A lysine on a helix of the target, a bacterial PhnB-like domain-containing protein, stands out in the site studied here, offering a positive charge beside a patch of nonpolar side chains. The binder is a 78-residue minibinder. Every structure described, and every gain, loss or tie, is a computational estimate rather than a measurement.

Target sequence: MRITPHLSFDGKCEEAFLEYQRILGGKIATMLKYGDSPMAKEVAPDSHNRIIHATLQINDFTLAGADTLHGDYKKPQGVFVILNFPEQLVAKKIFDSLSVGGEVYLPFEETFWSAGYAILVDRFGVPWKINCD

Starting binder sequence: GVPEEIAERTEEIKALFEKSGIYNKPLMEGMQFTFDMSDEIAAENNLSDEKKASAFKVLVQQLKNIDDNLKEEIAKRQ

Modelled complex:
């Protein structure tokens, strides 16, 4: 059994996954558009470039995602993807890159229980936590 | 300067891109981003050698992942 976070976007899934690949060094194993899928005839032409299914592999873990159809997108609440690092410097630099154009709820700082911790929502609407052991 | 392993792996990945003719912008930019982080960390005067080594270990793993991904793409095109 595996657990895979599935991220929803409002037309930004491809851009987001390419950025995550750039920052995290992962592999995009799937990037399928509605227009290239069996659903092409079921959706309006202006949805054909939206992503019906994407996967990004990072080491032994996978992030999945898709664009919702028009009007269905809701901002994620109460759930975070957490990135864990063994070292503060790489964690800080990855936090800085993910936070560009986003909103920082908690800047990357040491806490009583973490060597470095941050909370942000990136420019694509994805909520992240960064943790350094 | 950056550790020899990071420099060597980066040049190997660049050579694989050139030899294969594969165009994959996120992988190329990811390699460059990883190298730039390594260069910035190497230049940091306020860090112990031990902390730098821990950071470089993470970045070596990122370069390994990029290399593996590129080799996989090369294999698919043959």

The binder's second helix lies along target residues L18, Q21, R22, I23, L89, K93 and S97. Its third helix runs from target P86, E87 and V90 to N59, G26 and K27. Each candidate changes the binder and is compared with the reference, the best design so far.

With M to D at position 37 and N to K at position 69, the binder is predicted to underperform the reference. M37, in the second helix, packs against target K93, while N69, in the third, hydrogen-bonds to the backbone of target G26. The candidate has no reliable pose, but aspartate plausibly offers less packing, and lysine may be repelled by target K27.

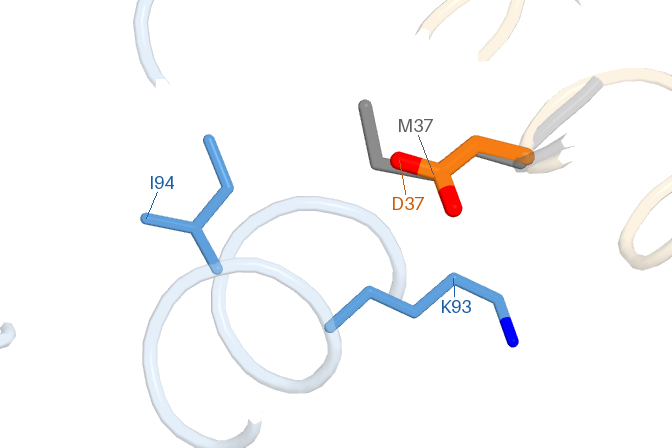
M to D at position 37 near target K93 and I94, overlaid on the reference pose, with the old side chain gray, the new one orange and target residues blue. These views use one predicted model apiece and draw its polar contacts as dashes; a bond that most other predictions lack is treated as absent in the text.

Where M to L at position 37, Q to L at 62 and E to R at 72 are made, predicted affinity slips. In the third helix, Q62 only grazes the target around L24, whereas E72 forms a salt bridge with target K27. Arginine would oppose that charge, though an uncertain pose leaves the cause open.

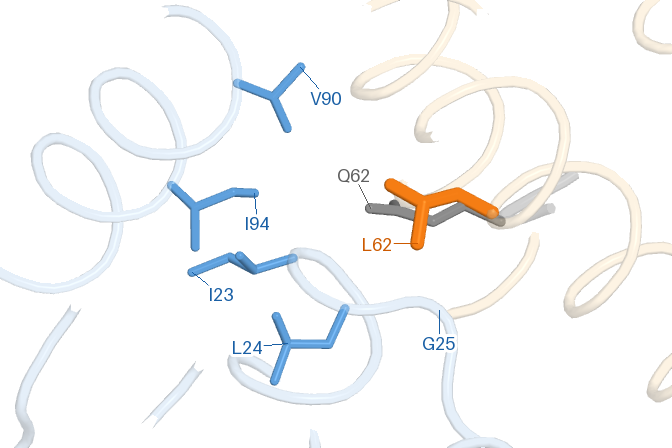
Q to L at position 62, with target I23, L24, G25, V90 and I94.

Under E to R at position 29 and N to F at position 65, computed affinity goes down. E29, in the second helix, rests against target R22, and N65, in the third, hydrogen-bonds to target N59. No dependable pose emerges, but the changes would bring like charges together and remove a hydrogen-bonding amide.

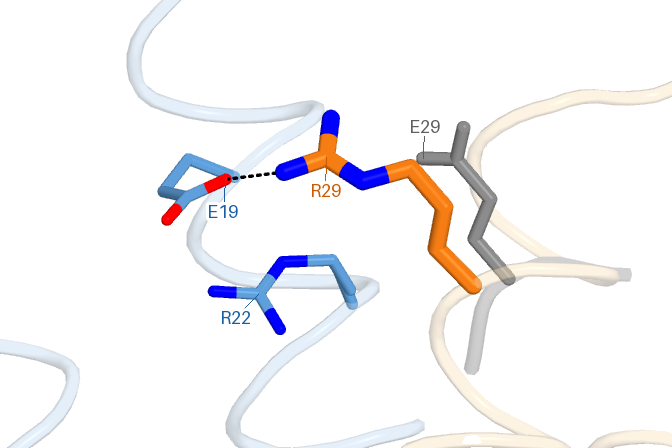
E to R at position 29, with target E19 and R22.

The candidate carrying F to M at position 33, K to T at 51 and N to R at 69 is predicted to perform worse than the reference. F33, in the second helix, packs against target I23 and S97, while K51, in the third, hardly reaches target E87. The new placement is unresolved; losing the ring or again adding positive charge near target K27 could be responsible.

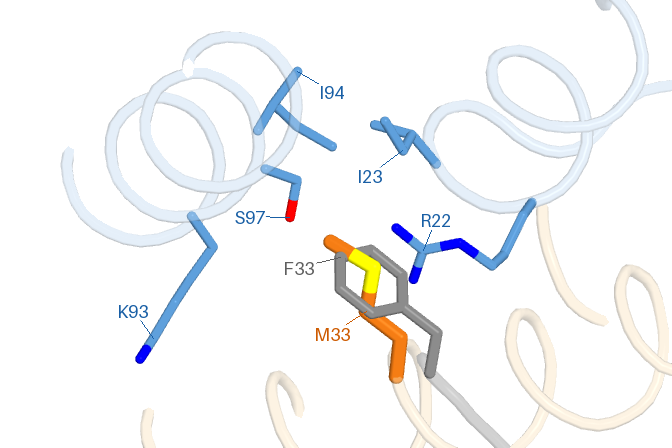
F to M at position 33, with target R22, I23, K93, I94 and S97.

Compared with the reference, E to L at position 40, L to F at 47 and E to H at 72 give weaker predicted binding. Leucine cannot keep the salt bridge from second-helix E40 to target K93, and phenylalanine enlarges a loop residue that sits against target L89. The reference's salt bridge to target K27 is also at stake, and without a trustworthy pose these effects cannot be separated.

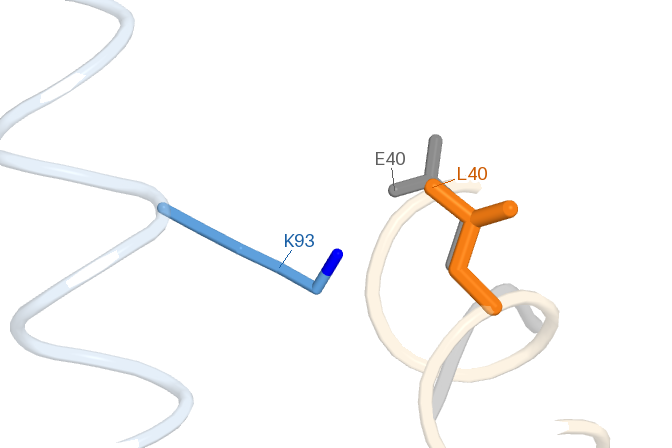
E to L at position 40 near target K93, overlaid on the reference pose.

With P to S at position 26 and S to A at position 38, both in the second helix, the binder is predicted to outperform the reference. Proline only packs against target L18 and Q21, whereas serine hydrogen-bonds to Q21 and the L18 backbone. Position 38 has no lasting target contact in either form, so the new bonds are the likelier, though unisolated, cause. This candidate becomes the reference.

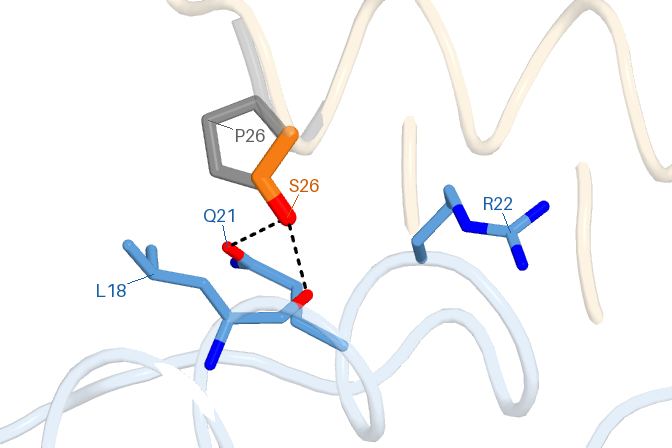
P to S at position 26, with target L18, Q21 and R22.

Where Q to E at position 61 and Q to S at position 62 are made, modelled affinity falls. Q61, in the third helix, only brushes target N59, but Q62 in this reference hydrogen-bonds to the backbone of target I23. Serine may be too short to reach it, although the pose is uncertain.

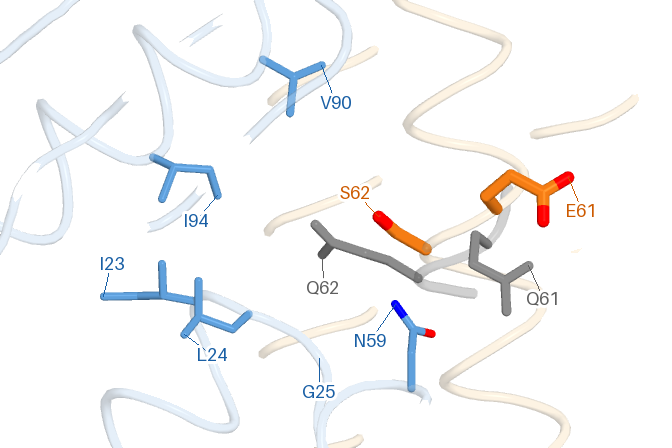
Q to S at position 62 and Q to E at 61, with target I23, L24, G25, N59, V90 and I94.

Under F to L at position 33, S to G at 54 and A to Y at 55, predicted affinity drops sharply. In the third helix, S54 skims target E87, and A55 fits against E87 and L89. No convincing pose is found. Tyrosine may crowd that spot, glycine may loosen the helix, and leucine may cover target I23 less well than the ring.

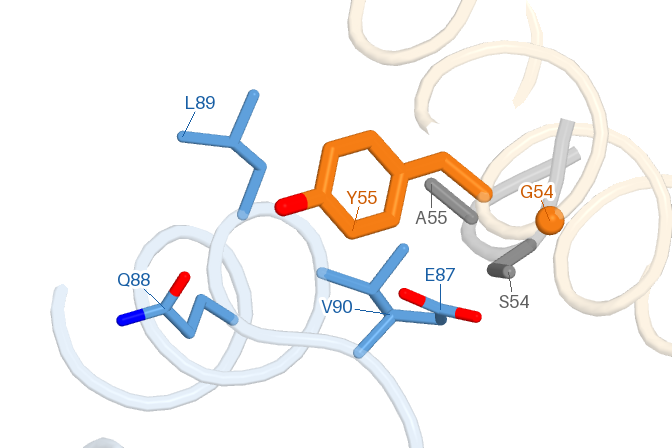
A to Y at position 55 and S to G at 54, with target E87, Q88, L89 and V90.

Against the target, the form with S to N at position 54 and E to H at position 72 is predicted to perform on a par with the reference, which is retained. Asparagine, like serine, scarcely meets target E87. Histidine still packs against target K27 and replaces the salt bridge with a hydrogen bond, suggesting that negative charge is dispensable here.

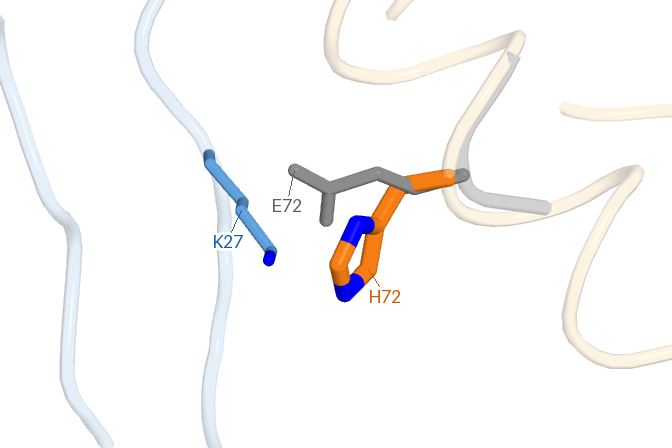
E to H at position 72, with target K27.

Relative to the reference, S to D at position 26, F to Q at 33 and N to W at 69 give far weaker predicted binding. The changes remove the serine hydroxyl, put a polar amide against target I23 and bring a bulky ring to the backbone of target G26. Any could matter, as the pose is unresolved.

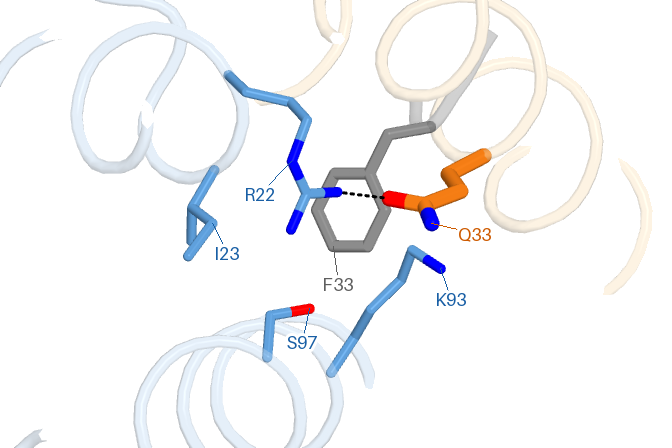
F to Q at position 33, with target R22, I23, K93 and S97.

With A to M at position 55 and L to T at position 59, the binder is predicted to underperform the reference by a wide margin. Binder L59, in the third helix, packs against target V90. There is no reliable pose, but threonine would offer less nonpolar surface, and methionine may not suit the space by target E87 and L89.

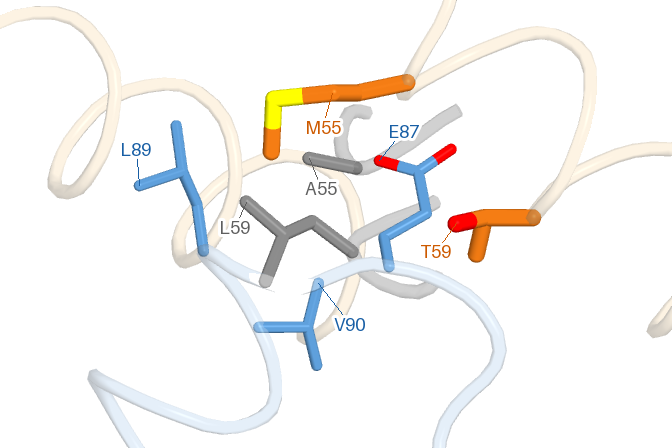
A to M at position 55 and L to T at 59, with target E87, L89 and V90.

Where A to R at position 55 and Q to S at position 62 are made, computed affinity falls steeply. Arginine might be expected to pair with target E87, yet no firm pose results. A poor fit there, or the loss of glutamine's bond to the target I23 backbone, could account for this.

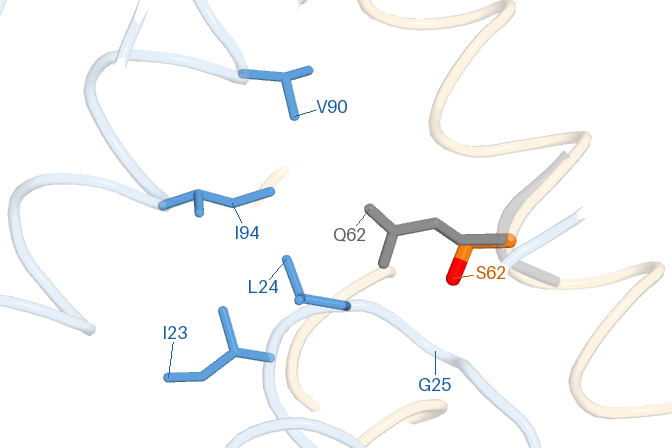
Q to S at position 62 near target I23, L24, G25, V90 and I94, overlaid on the reference pose.

Under S to W at position 26 and Q to W at position 62, predicted affinity goes far down. Both original residues hydrogen-bond to the target backbone, at L18 and I23 respectively. The large rings may not fit so close to it, though their placement is unknown.

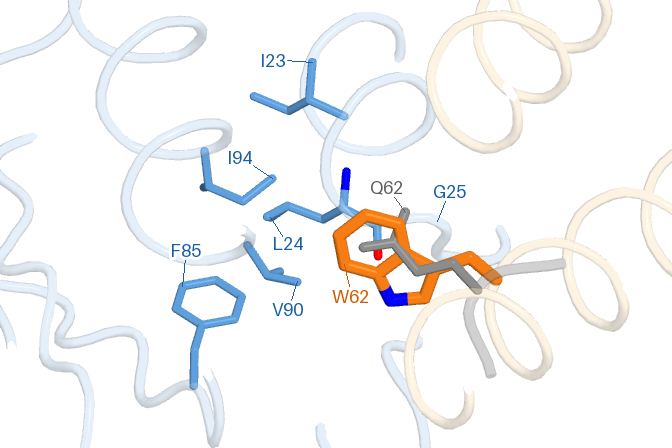
Q to W at position 62, with target I23, L24, G25, F85, V90 and I94.

The form with S to A at position 26 and L to G at position 59 is predicted to perform far worse than the reference. Alanine lacks the hydroxyl that engages target L18 and Q21, and glycine has no side chain to cover target V90. The pose is uncertain, and either loss is a plausible cause.

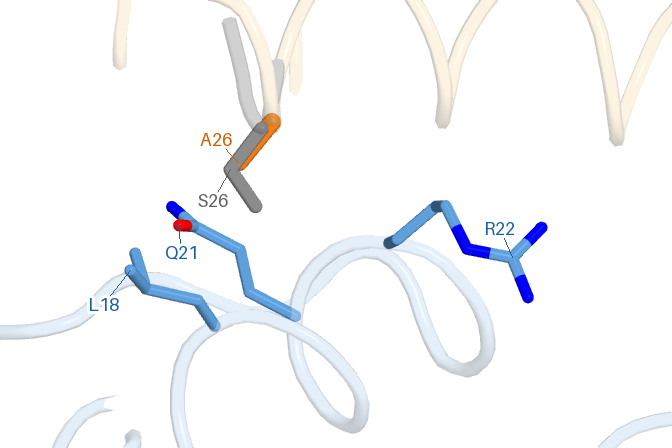
S to A at position 26, with target L18, Q21 and R22.

Set against the reference, F to Y at position 56, V to I at 58 and Q to M at 62, all in the third helix, give far stronger predicted binding. Isoleucine keeps valine's packing on target P86 and V90 and reaches E87, which binder A55 no longer touches. Methionine trades the backbone hydrogen bond for packing on target L24, while position 56 stays clear of the target. Improved packing is a reasonable inference, though no change is isolated. All three are carried forward in the new reference.

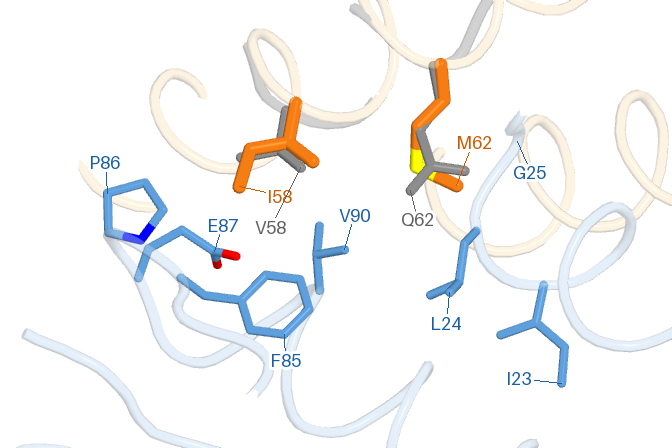
V to I at position 58 and Q to M at 62, with target I23, L24, G25, F85, P86, E87 and V90.

With Y to E at position 23 and A to E at position 55, the binder is predicted to outperform the reference, and replaces it. Binder position 23, in a loop, has no steady target contact before or after. Where alanine touches only target L89, E55 packs against E87, L89 and V90 and hydrogen-bonds to the backbone of Q88, L89 and V90. These bonds, which suit a carboxylate better than tyrosine, methionine or arginine, may outweigh the like charge of target E87.

Elsewhere, binder K51 gains a salt bridge and S54 a hydrogen bond to target E87, and binder E44 meets target L89. Binder I41 loses contact with target K93, as does I58 with target E87.

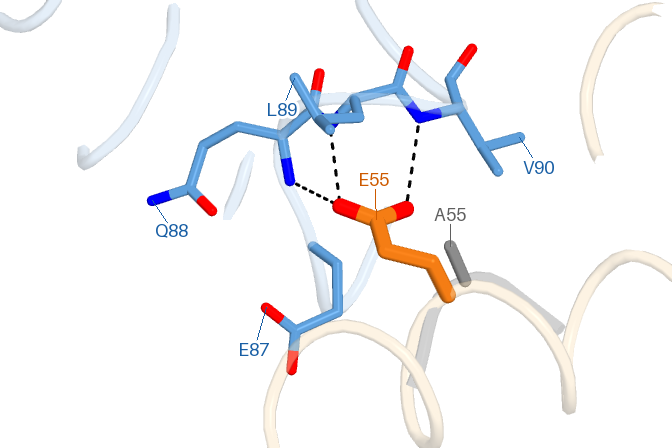
A to E at position 55, with target E87, Q88, L89 and V90.

This candidate is the best overall, with a confidently modelled interface and far stronger predicted binding than the start. It carries the changes to E23, S26, A38, E55, Y56, I58 and M62.

Final binder sequence: GVPEEIAERTEEIKALFEKSGIENKSLMEGMQFTFDMADEIAAENNLSDEKKASEYKILVQMLKNIDDNLKEEIAKRQ

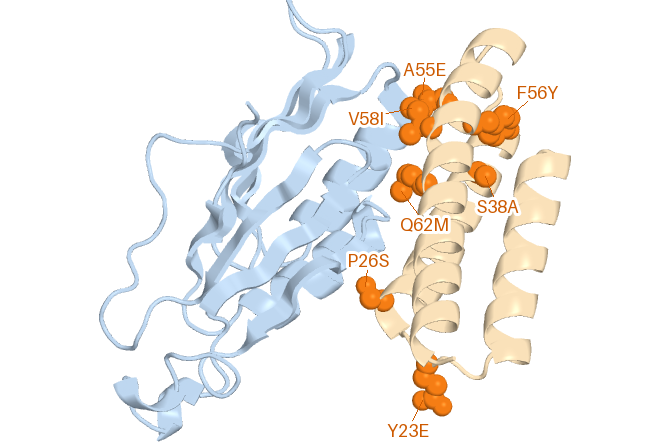
The final complex, with the target pale blue, the binder pale orange and side chains that differ from the start as orange spheres.

For this target, the predictions favor a small hydroxyl at binder position 26, facing target L18, Q21 and R22, and glutamate at 55, facing the backbone of target Q88 to V90. They favor nonpolar packing from binder F33 on target I23, from I58 and L59 on target V90, and from M62 on target L24. Binder M37 and E40 remain against target K93, and the amides N65 and N69 bond to target N59 and G26. Position 72 appears to accept glutamate or histidine.

The predictions disfavor positive charge facing target R22 or K27, bulky rings at binder positions 26, 55, 62 and 69, and shorter side chains at 59. Because changes are always tested in combination, these preferences remain inferences.